The starting design is a 118-residue nanobody set against a response regulator transcription factor from Caldilineaceae, possibly just one domain of that protein. Every structure and binding outcome here is computed, and none is measured. Residues are numbered sequentially along each chain, without an antibody numbering scheme.

Target: MASQTILVIEDEASTSKLLSHILRREGYQVHTARTGPEGLRLAHEVQPDLIILDIVLPGMDGYEVCRYLRADPDTEKVPILMLTAMGRPADQRVGFEMGADDYITKPFVLADLLNRIRSIFFFSNSSIF

Starting nanobody: QVKLEESGGGLVQAGGSLRLSCAASGRTEDIIRMGWFRQTPGKERELVAAIRINTGYIHYADSVKGRFTISRDNAKSTVYLQMNSLKPEDTAVYYCAAALFGSTDVYWGPGTQVTVSS

Folding the sequences together gives this model.
């Protein structure tokens, strides 16, 4: 049975390693990118089932990455879960309007992150455990 | 915070059509996904069709592609499921579901029975 693939776009190494470890333990295939441009390239190459996207990235930020993903037919339908340092209502609305599927604020509870991922997959006919 | 109410279920002969409606009320501005699930006795609920509210993208289960169409009222928080070419295998309780942006909760309607006779 094929497992779902998650692309993590996160510049902070300890966060990226933690997410990769947890998601692989849950049975996902995980790829990581440390920059927006690397993330865009891997989104095409890997064709992930979900992108976890940190808003704060060096150079091209997560909002710009989201815009490029939604403008490209090859990636426009991929669900996006945004990671944000602040949960301000205005920031949440920007993510929603740019086509994000959900968000979570840092620092996050790992169980909450996993539940949001499962909810996104629940509405996409993906396996839910 | 969100209430879902289905309507339009009933008994229909194989090959026939039904249209289900799901009206959402309450905190509808935060709804990010809505969809239809179904459950037959002894099985878990399965996704039938879903729509991503902010992008308009639609997903269908393979078993209903080409026969069912999900749509949304542009002005209202109402989602429809047009079910054509119905088969006895489509017999189930159909549930409307909604997920809110920034929440882990999934809201459910009470369900509506669809029965397809041969």
């Amino acid at each position: 049975m094929a497992s779902q693939t998650i692309l993590v776009i996160e510049d902070e190494a300890s966060t990226s390693k933690l997410l990769s470890h947890i998601l692989r333990r849950e049975g996902y295939q995980v790829h990581t990118a440390r920059t927006g441009p690397e993330g865009l390239r891997l989104a095409h190459e890997v064709q992930p089932d979900l992108i976890i996207l940190d808003i704060v990235l060096p150079g091209m930020d997560g909002y710009e990455v989201c815009r490029y993903l939604r403008a490209d037919p090859d990636t426009e339908k991929v669900p996006i879960l945004m990671l944000t340092a602040m949960g301000r209502p205005a920031d949440q609305r920007v993510g929603f309007e740019m086509g994000a599927d959900d968000y979570i604020t840092k620092p996050f509870v790992l169980a909450d992150l996993l539940n949001r991922i499962r909810s996104i997959f629940f509405f996409s006919n993906s396996s839910i455990f | 915070q969100v209430k879902l109410e289905e309507s339009g279920g009933g008994l229909v002969q194989a090959g026939g059509s039904l249209r289900l409606s799901c009206a959402a009320s309450g905190r509808t501005e935060d709804i990010i996904r809505m969809g239809w699930f179904r459950q037959t006795p002894g099985k878990e609920r399965e996704l039938v069709a879903a729509i991503r509210i902010n992008t308009g993208y639609i997903h269908y289960a393979d078993s209903v592609k080409g026969r069912f169409t999900i749509s949304r009222d542009n002005a209202k928080s109402t989602v429809y499921l047009q079910m054509n070419s119905l088969k006895p295998e489509d017999t189930a309780v159909y549930y409307c579901a909604a997920a809110l942006f920034g929440s882990t909760d999934v809201y459910w309607g009470p369900g509506t029975q669809v029965t397809v006779s041969s």

The nanobody uses all three CDRs and part of its framework. Its F37, L47, A50, A97, A99 and V106 gather around the target's helical F123, while W108 meets the neighbouring F122. In CDR3, F101 lies across the target's Q92, F96 and A100 to Y103. From CDR1, R33 hydrogen-bonds to the target's S119 and D101 backbone, and CDR2 reaches the loops carrying the target's E76, K77 and G99.

The first variant, R52->F + Y57->S, comes out as a predicted gain in binding over the start. In CDR2, R52 had a salt bridge to the target's D101 but sat near its like-charged R70. The phenylalanine instead nestles among the target's P79, D101, I120, F123 and S124, while S57 gives up the tyrosine's hydrogen bond to the target's E76. Covering that largely nonpolar patch plausibly outweighs the lost polar bonds, though the swaps are not separated. This becomes the parent sequence, on which further swaps are made.

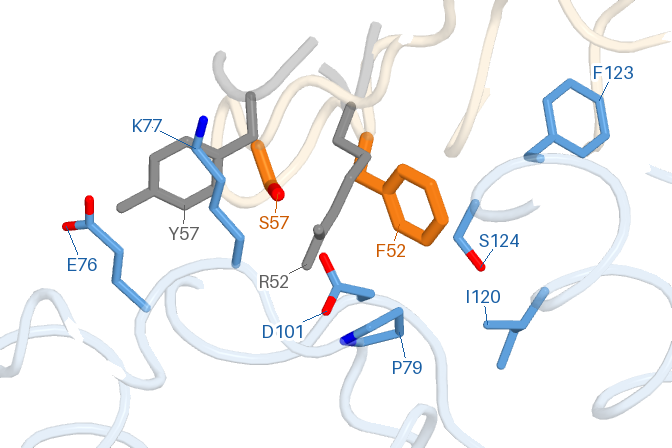
R52->F + Y57->S near the target's E76, K77, P79, D101, I120 and F123, with old side chains gray, new ones orange and target residues blue. Dashes in these pictures mark polar contacts in a single prediction; the text follows the consensus of the predictions, so the two can differ.

For I32->V + F52->H, the bottom line is essentially unchanged predicted binding. H52 leaves the nonpolar patch and hydrogen-bonds to the target's G99 backbone, while V32 in CDR1 moves from the target's D102 to F96 and D101. The new contacts may offset the old, and the parent stays.

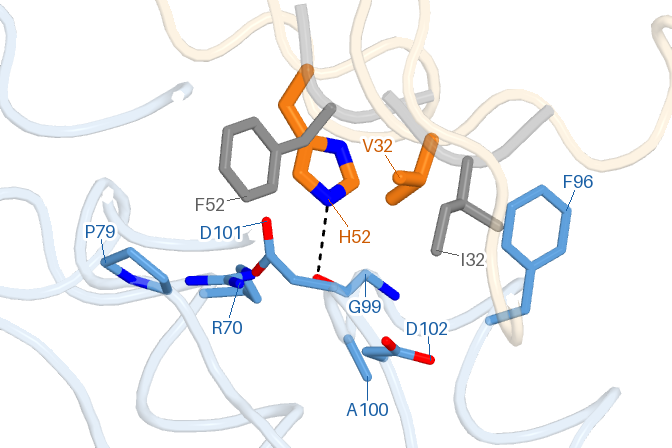
F52->H + I32->V with the target's R70, P79, F96, G99, D101 and D102.

With G35->P + A98->I, predicted engagement of the target falls sharply. Both original residues only graze the target's F123, and the variant cannot be placed reliably, so there are no new contacts to read. A proline and a bulky branched side chain may disturb the nanobody's own fold here.

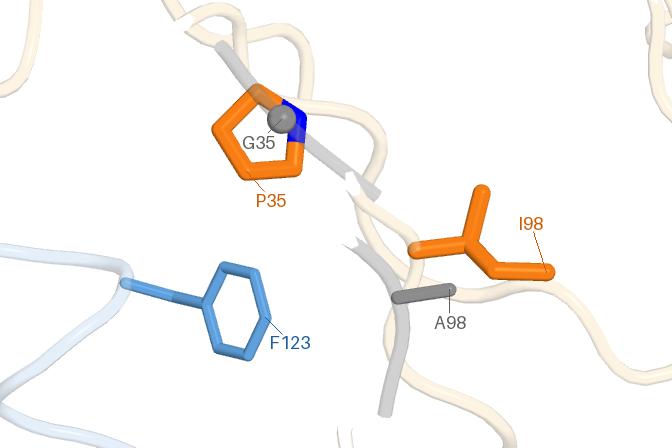
G35->P + A98->I beside the target's F123.

In this model, F52->D + A99->T + F101->L leaves the binder far worse at binding. Again no dependable pose emerges. The parent had F52 on the nonpolar patch, A99 against the target's F123 and F101 against its Y103. A carboxylate near the target's D101 is a reasonable suspect, but any of the three could contribute.

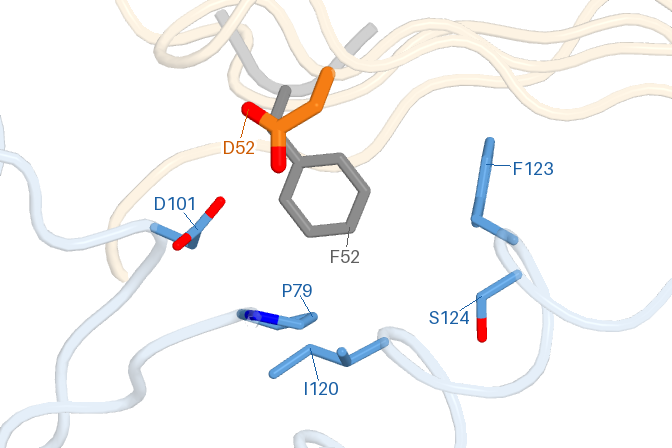
F52->D among the target's P79, D101, I120, F123 and S124.

I58->D + V106->I reads as neutral for predicted affinity. D58 gives a previously uninvolved CDR2 position a salt bridge to the target's K77, and I106 in CDR3 extends the valine's contact with the target's F123 to F122. These attractive-looking additions bring no clear benefit, and the parent is kept.

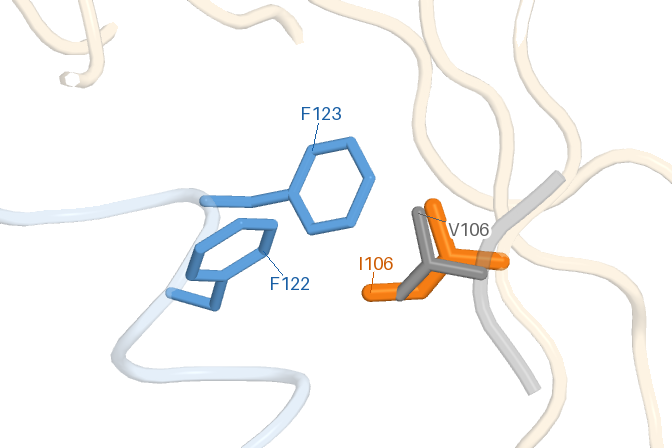
V106->I next to the target's F122 and F123.

Grafting I32->T + T55->S + V106->I onto the parent sequence improves its predicted grip. T32 trades the isoleucine's contact with the target's D102 for F96 and D101, adding a hydrogen bond to the D101 backbone. Position 55 in CDR2 moves from the target's R70 to K77, and I106 again spans both phenylalanines. A small polar residue at 32 seems suited to that exposed backbone, but the credit is shared. All three swaps carry forward.

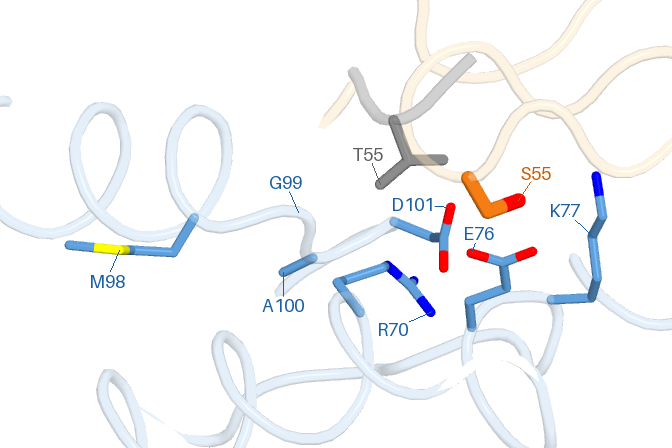
T55->S with the target's R70, E76, K77, G99 and D101.

Against this new parent, R33->I + N54->R + F101->M is a predicted loss. The pose shifts. I33 keeps nonpolar contact but cannot make the arginine's bonds to the target's S119 and D102. R54 picks up a salt bridge to D102, at the price of the asparagine's backbone hydrogen bonds and an approach to the target's positive R116. M101 merely brushes R116, abandoning the broad surface the aromatic ring covered.

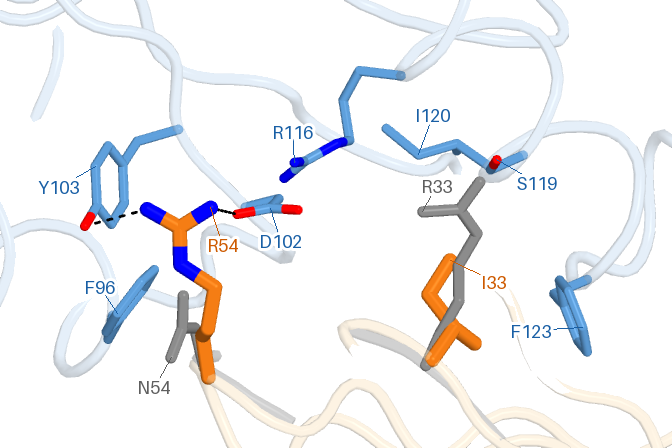
N54->R + R33->I near the target's F96, D102, Y103, R116 and S119, with the old binder laid onto the new pose.

The upshot of N54->G + S55->G + F101->W is improved predicted binding. The larger indole retains the phenylalanine's contacts and also reaches the target's G95. The glycines touch the target only lightly, around R70, G99 and D101, and N54's hydrogen bonds to the target's F96 and A100 backbone disappear. Broader aromatic cover, a less crowded CDR2 turn, or both could explain the gain. This variant becomes the parent sequence.

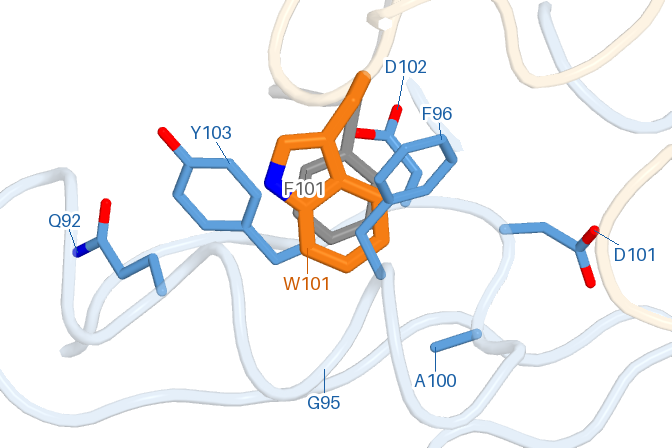
F101->W against the target's Q92, G95, F96 and A100 to Y103.

Under T32->Y + G54->Y + G56->D, modelled engagement weakens greatly. No trustworthy pose is found. T32 had bonded to the target's D101 backbone, while G54 and G56 only skimmed the target, so the larger replacements may simply lack room.

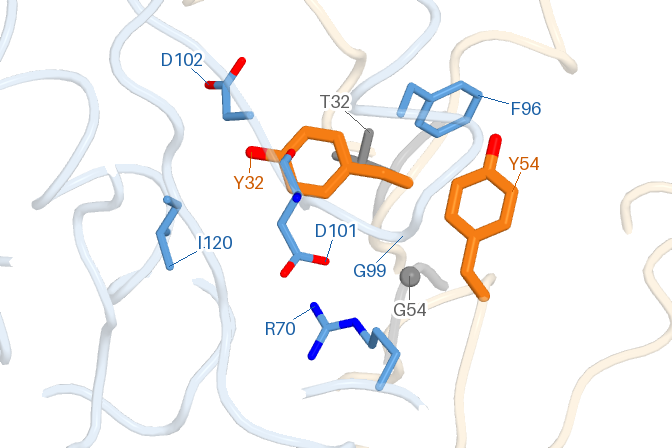
T32->Y + G54->Y near the target's R70, F96, G99 and D101, with the variant laid onto the earlier design's pose.

R33->I + W101->R appears, in the model, to make a much poorer binder. I33 again drops the hydrogen bond to the target's S119. R101 leaves the tryptophan's broad footprint and ends up against the target's R116, positive beside positive. As the pose shifts, the binder's D30 loses its salt bridge to the target's R93, and T32 loses its backbone bond.

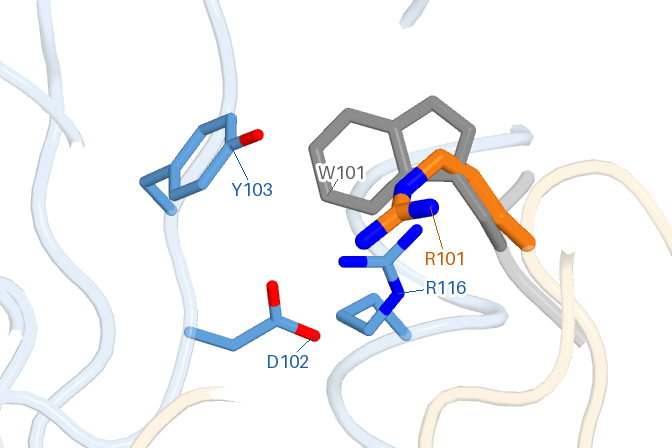
W101->R near the target's D102, Y103 and R116, with the old binder laid onto the new pose.

G55->L + S57->A registers as strongly reducing predicted affinity. L55 rests against the target's R70, and A57 still touches the target's K77 but loses the serine's hydrogen bond to its backbone. These modest contact changes hardly explain so large a drop, though replacing glycine may strain the turn.

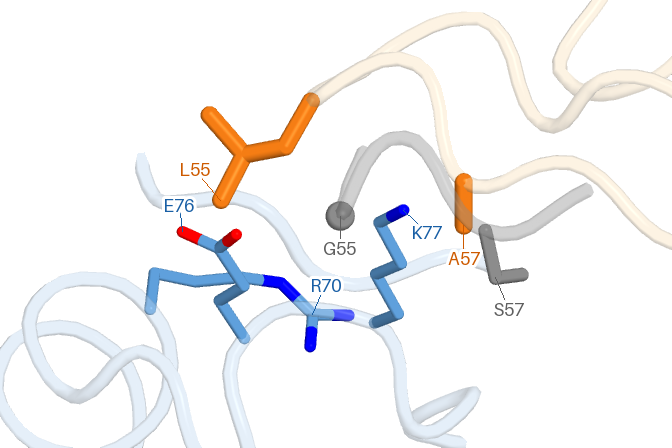
G55->L + S57->A beside the target's R70, E76 and K77.

Adding R33->I + F52->W + G55->S to the parent sequence greatly loosens its predicted hold. I33 loses the target's S119, and W52, despite its size, no longer reaches the target's P79 or I120. S55 gains a hydrogen bond to the target's D101, but CDR1 loses its links to R93, F96 and the D101 backbone. Serine served at 55 in an earlier parent, so the other swaps look more suspect.

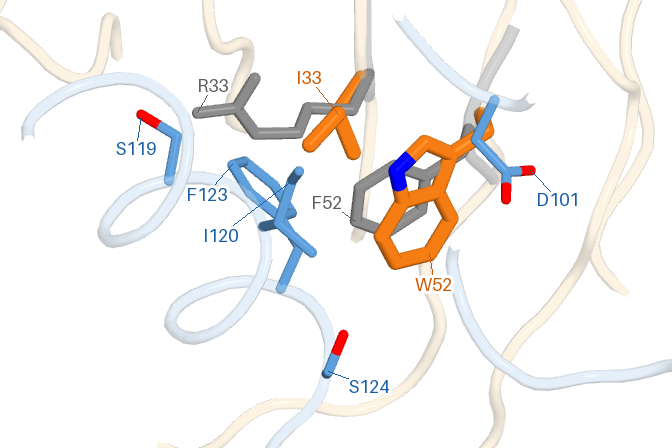
F52->W + R33->I near the target's D101, S119, I120 and F123, with the old binder laid onto the new pose.

The predicted result of G35->P + A50->G + S57->F is a large loss relative to the parent. P35 now presses against the target's F123, while G50 and the binder's A97 fall away from it. F57 spreads over the target's K77, P79 and S124 without the serine's hydrogen bond, and R33 turns from the target's S119 and I120 to D102. The close fit around F123 seems to be upset.

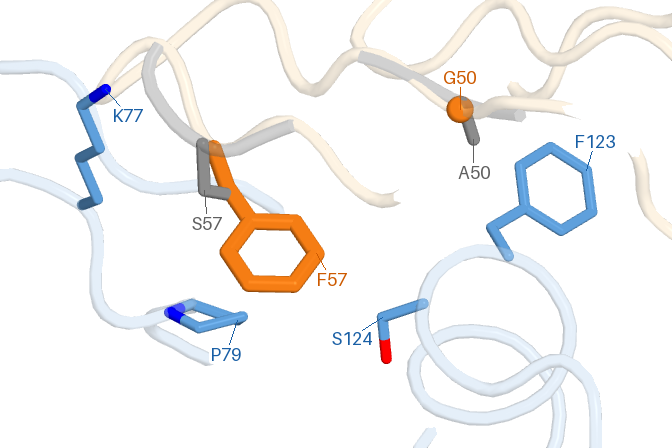
S57->F + A50->G with the target's K77, P79, F123 and S124.

R33->I + F52->W + W101->L comes down to far poorer predicted binding. I33 again lacks the bond to the target's S119, and W52 this time loses the target's F123 and S124. L101 makes only glancing contact where the indole lay flat, suggesting that hydrophobicity alone is insufficient there. The same CDR1 links are lost too.

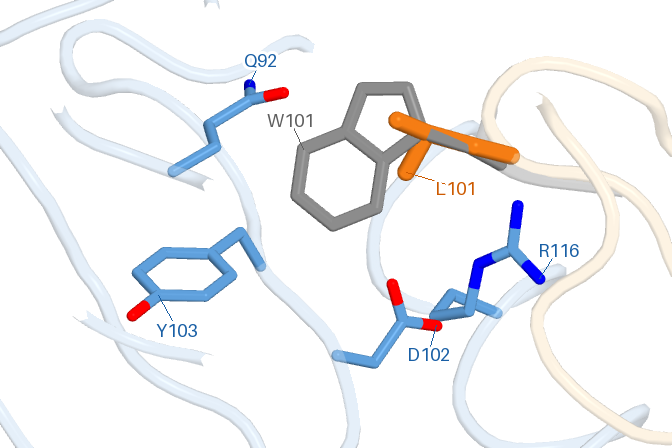
W101->L near the target's Q92, D102, Y103 and R116, with the old binder laid onto the new pose.

Computed engagement also drops steeply with F52->Q + G54->Y + S103->T. Q52 exchanges the nonpolar patch for a hydrogen bond to the target's G99 backbone, as histidine did without penalty, so that alone may not explain it. Y54 lands on the target's F96, and W101 loses the target's G95 and A100, perhaps because the two rings compete for space. In CDR3, T103 stays as peripheral as the serine.

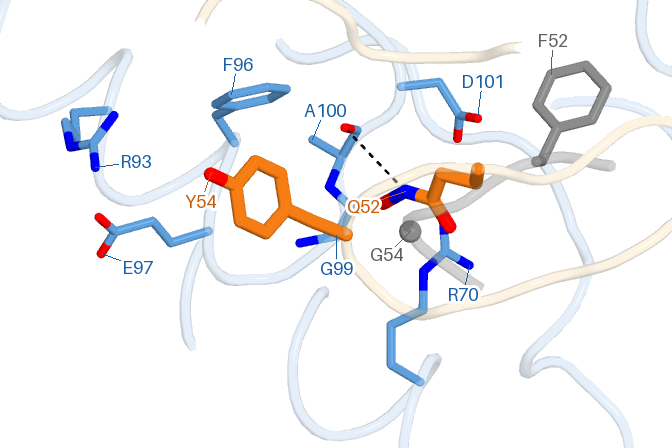
F52->Q + G54->Y near the target's R70, R93, F96, G99 and D101.

In the model, D30->T + S57->D + S103->E leaves the binder worse off. T30 forfeits the salt bridge to the target's R93. D57 still touches the target's K77 but loses the backbone hydrogen bond, and E103 forms no salt bridge with the target's R116. The charges added apparently fail to replace the polar bonds removed.

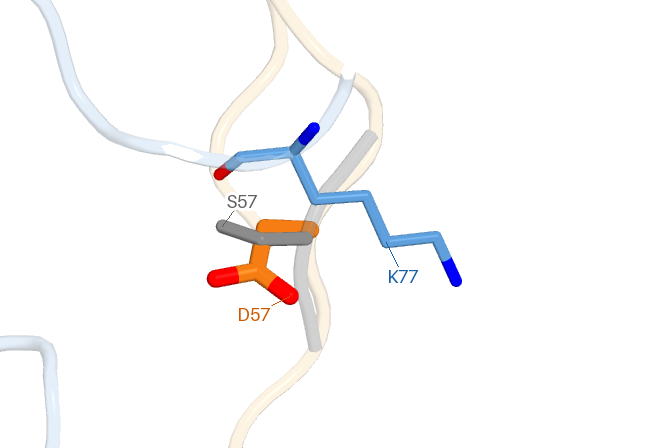
S57->D beside the target's K77.

The best design overall is therefore the parent carrying I32->T + R52->F + N54->G + T55->G + Y57->S + F101->W + V106->I. It is predicted to bind far better than the start, with a confidently modelled interface.

Final nanobody: QVKLEESGGGLVQAGGSLRLSCAASGRTEDITRMGWFRQTPGKERELVAAIFIGGGSIHYADSVKGRFTISRDNAKSTVYLQMNSLKPEDTAVYYCAAALWGSTDIYWGPGTQVTVSS

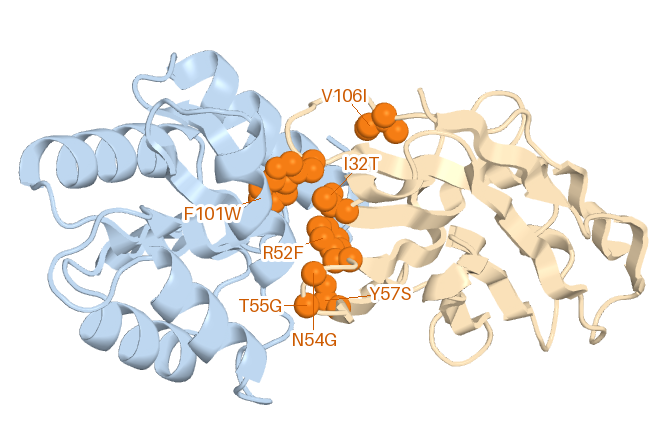
The whole final complex, with the target pale blue, the binder pale orange and side chains that differ from the start as orange spheres.

Since swaps always came in groups, the preferences at individual positions are inferences. The predictions favor a close nonpolar fit around the target's F122 and F123, supplied by the binder's F37, L47, A50, A97, A99, I106 and W108. They favor a broad aromatic at binder position 101, tryptophan in the best design, over the target's Q92 to Y103 surface. At 52 they favor phenylalanine against the target's P79, I120 and F123, although histidine was tolerated in one pairing.

Around these anchors, the models favor the binder's D30 paired with the target's R93, R33 bonded to S119, and small hydroxyl residues at 32 and 57 reaching the D101 and K77 backbones. Binder positions 54 and 55 are best kept small. The predictions argue against proline at 35, isoleucine at 33, tryptophan or aspartate at 52, bulk in the CDR2 turn, non-aromatic residues at 101, and positive charge aimed at the target's R116.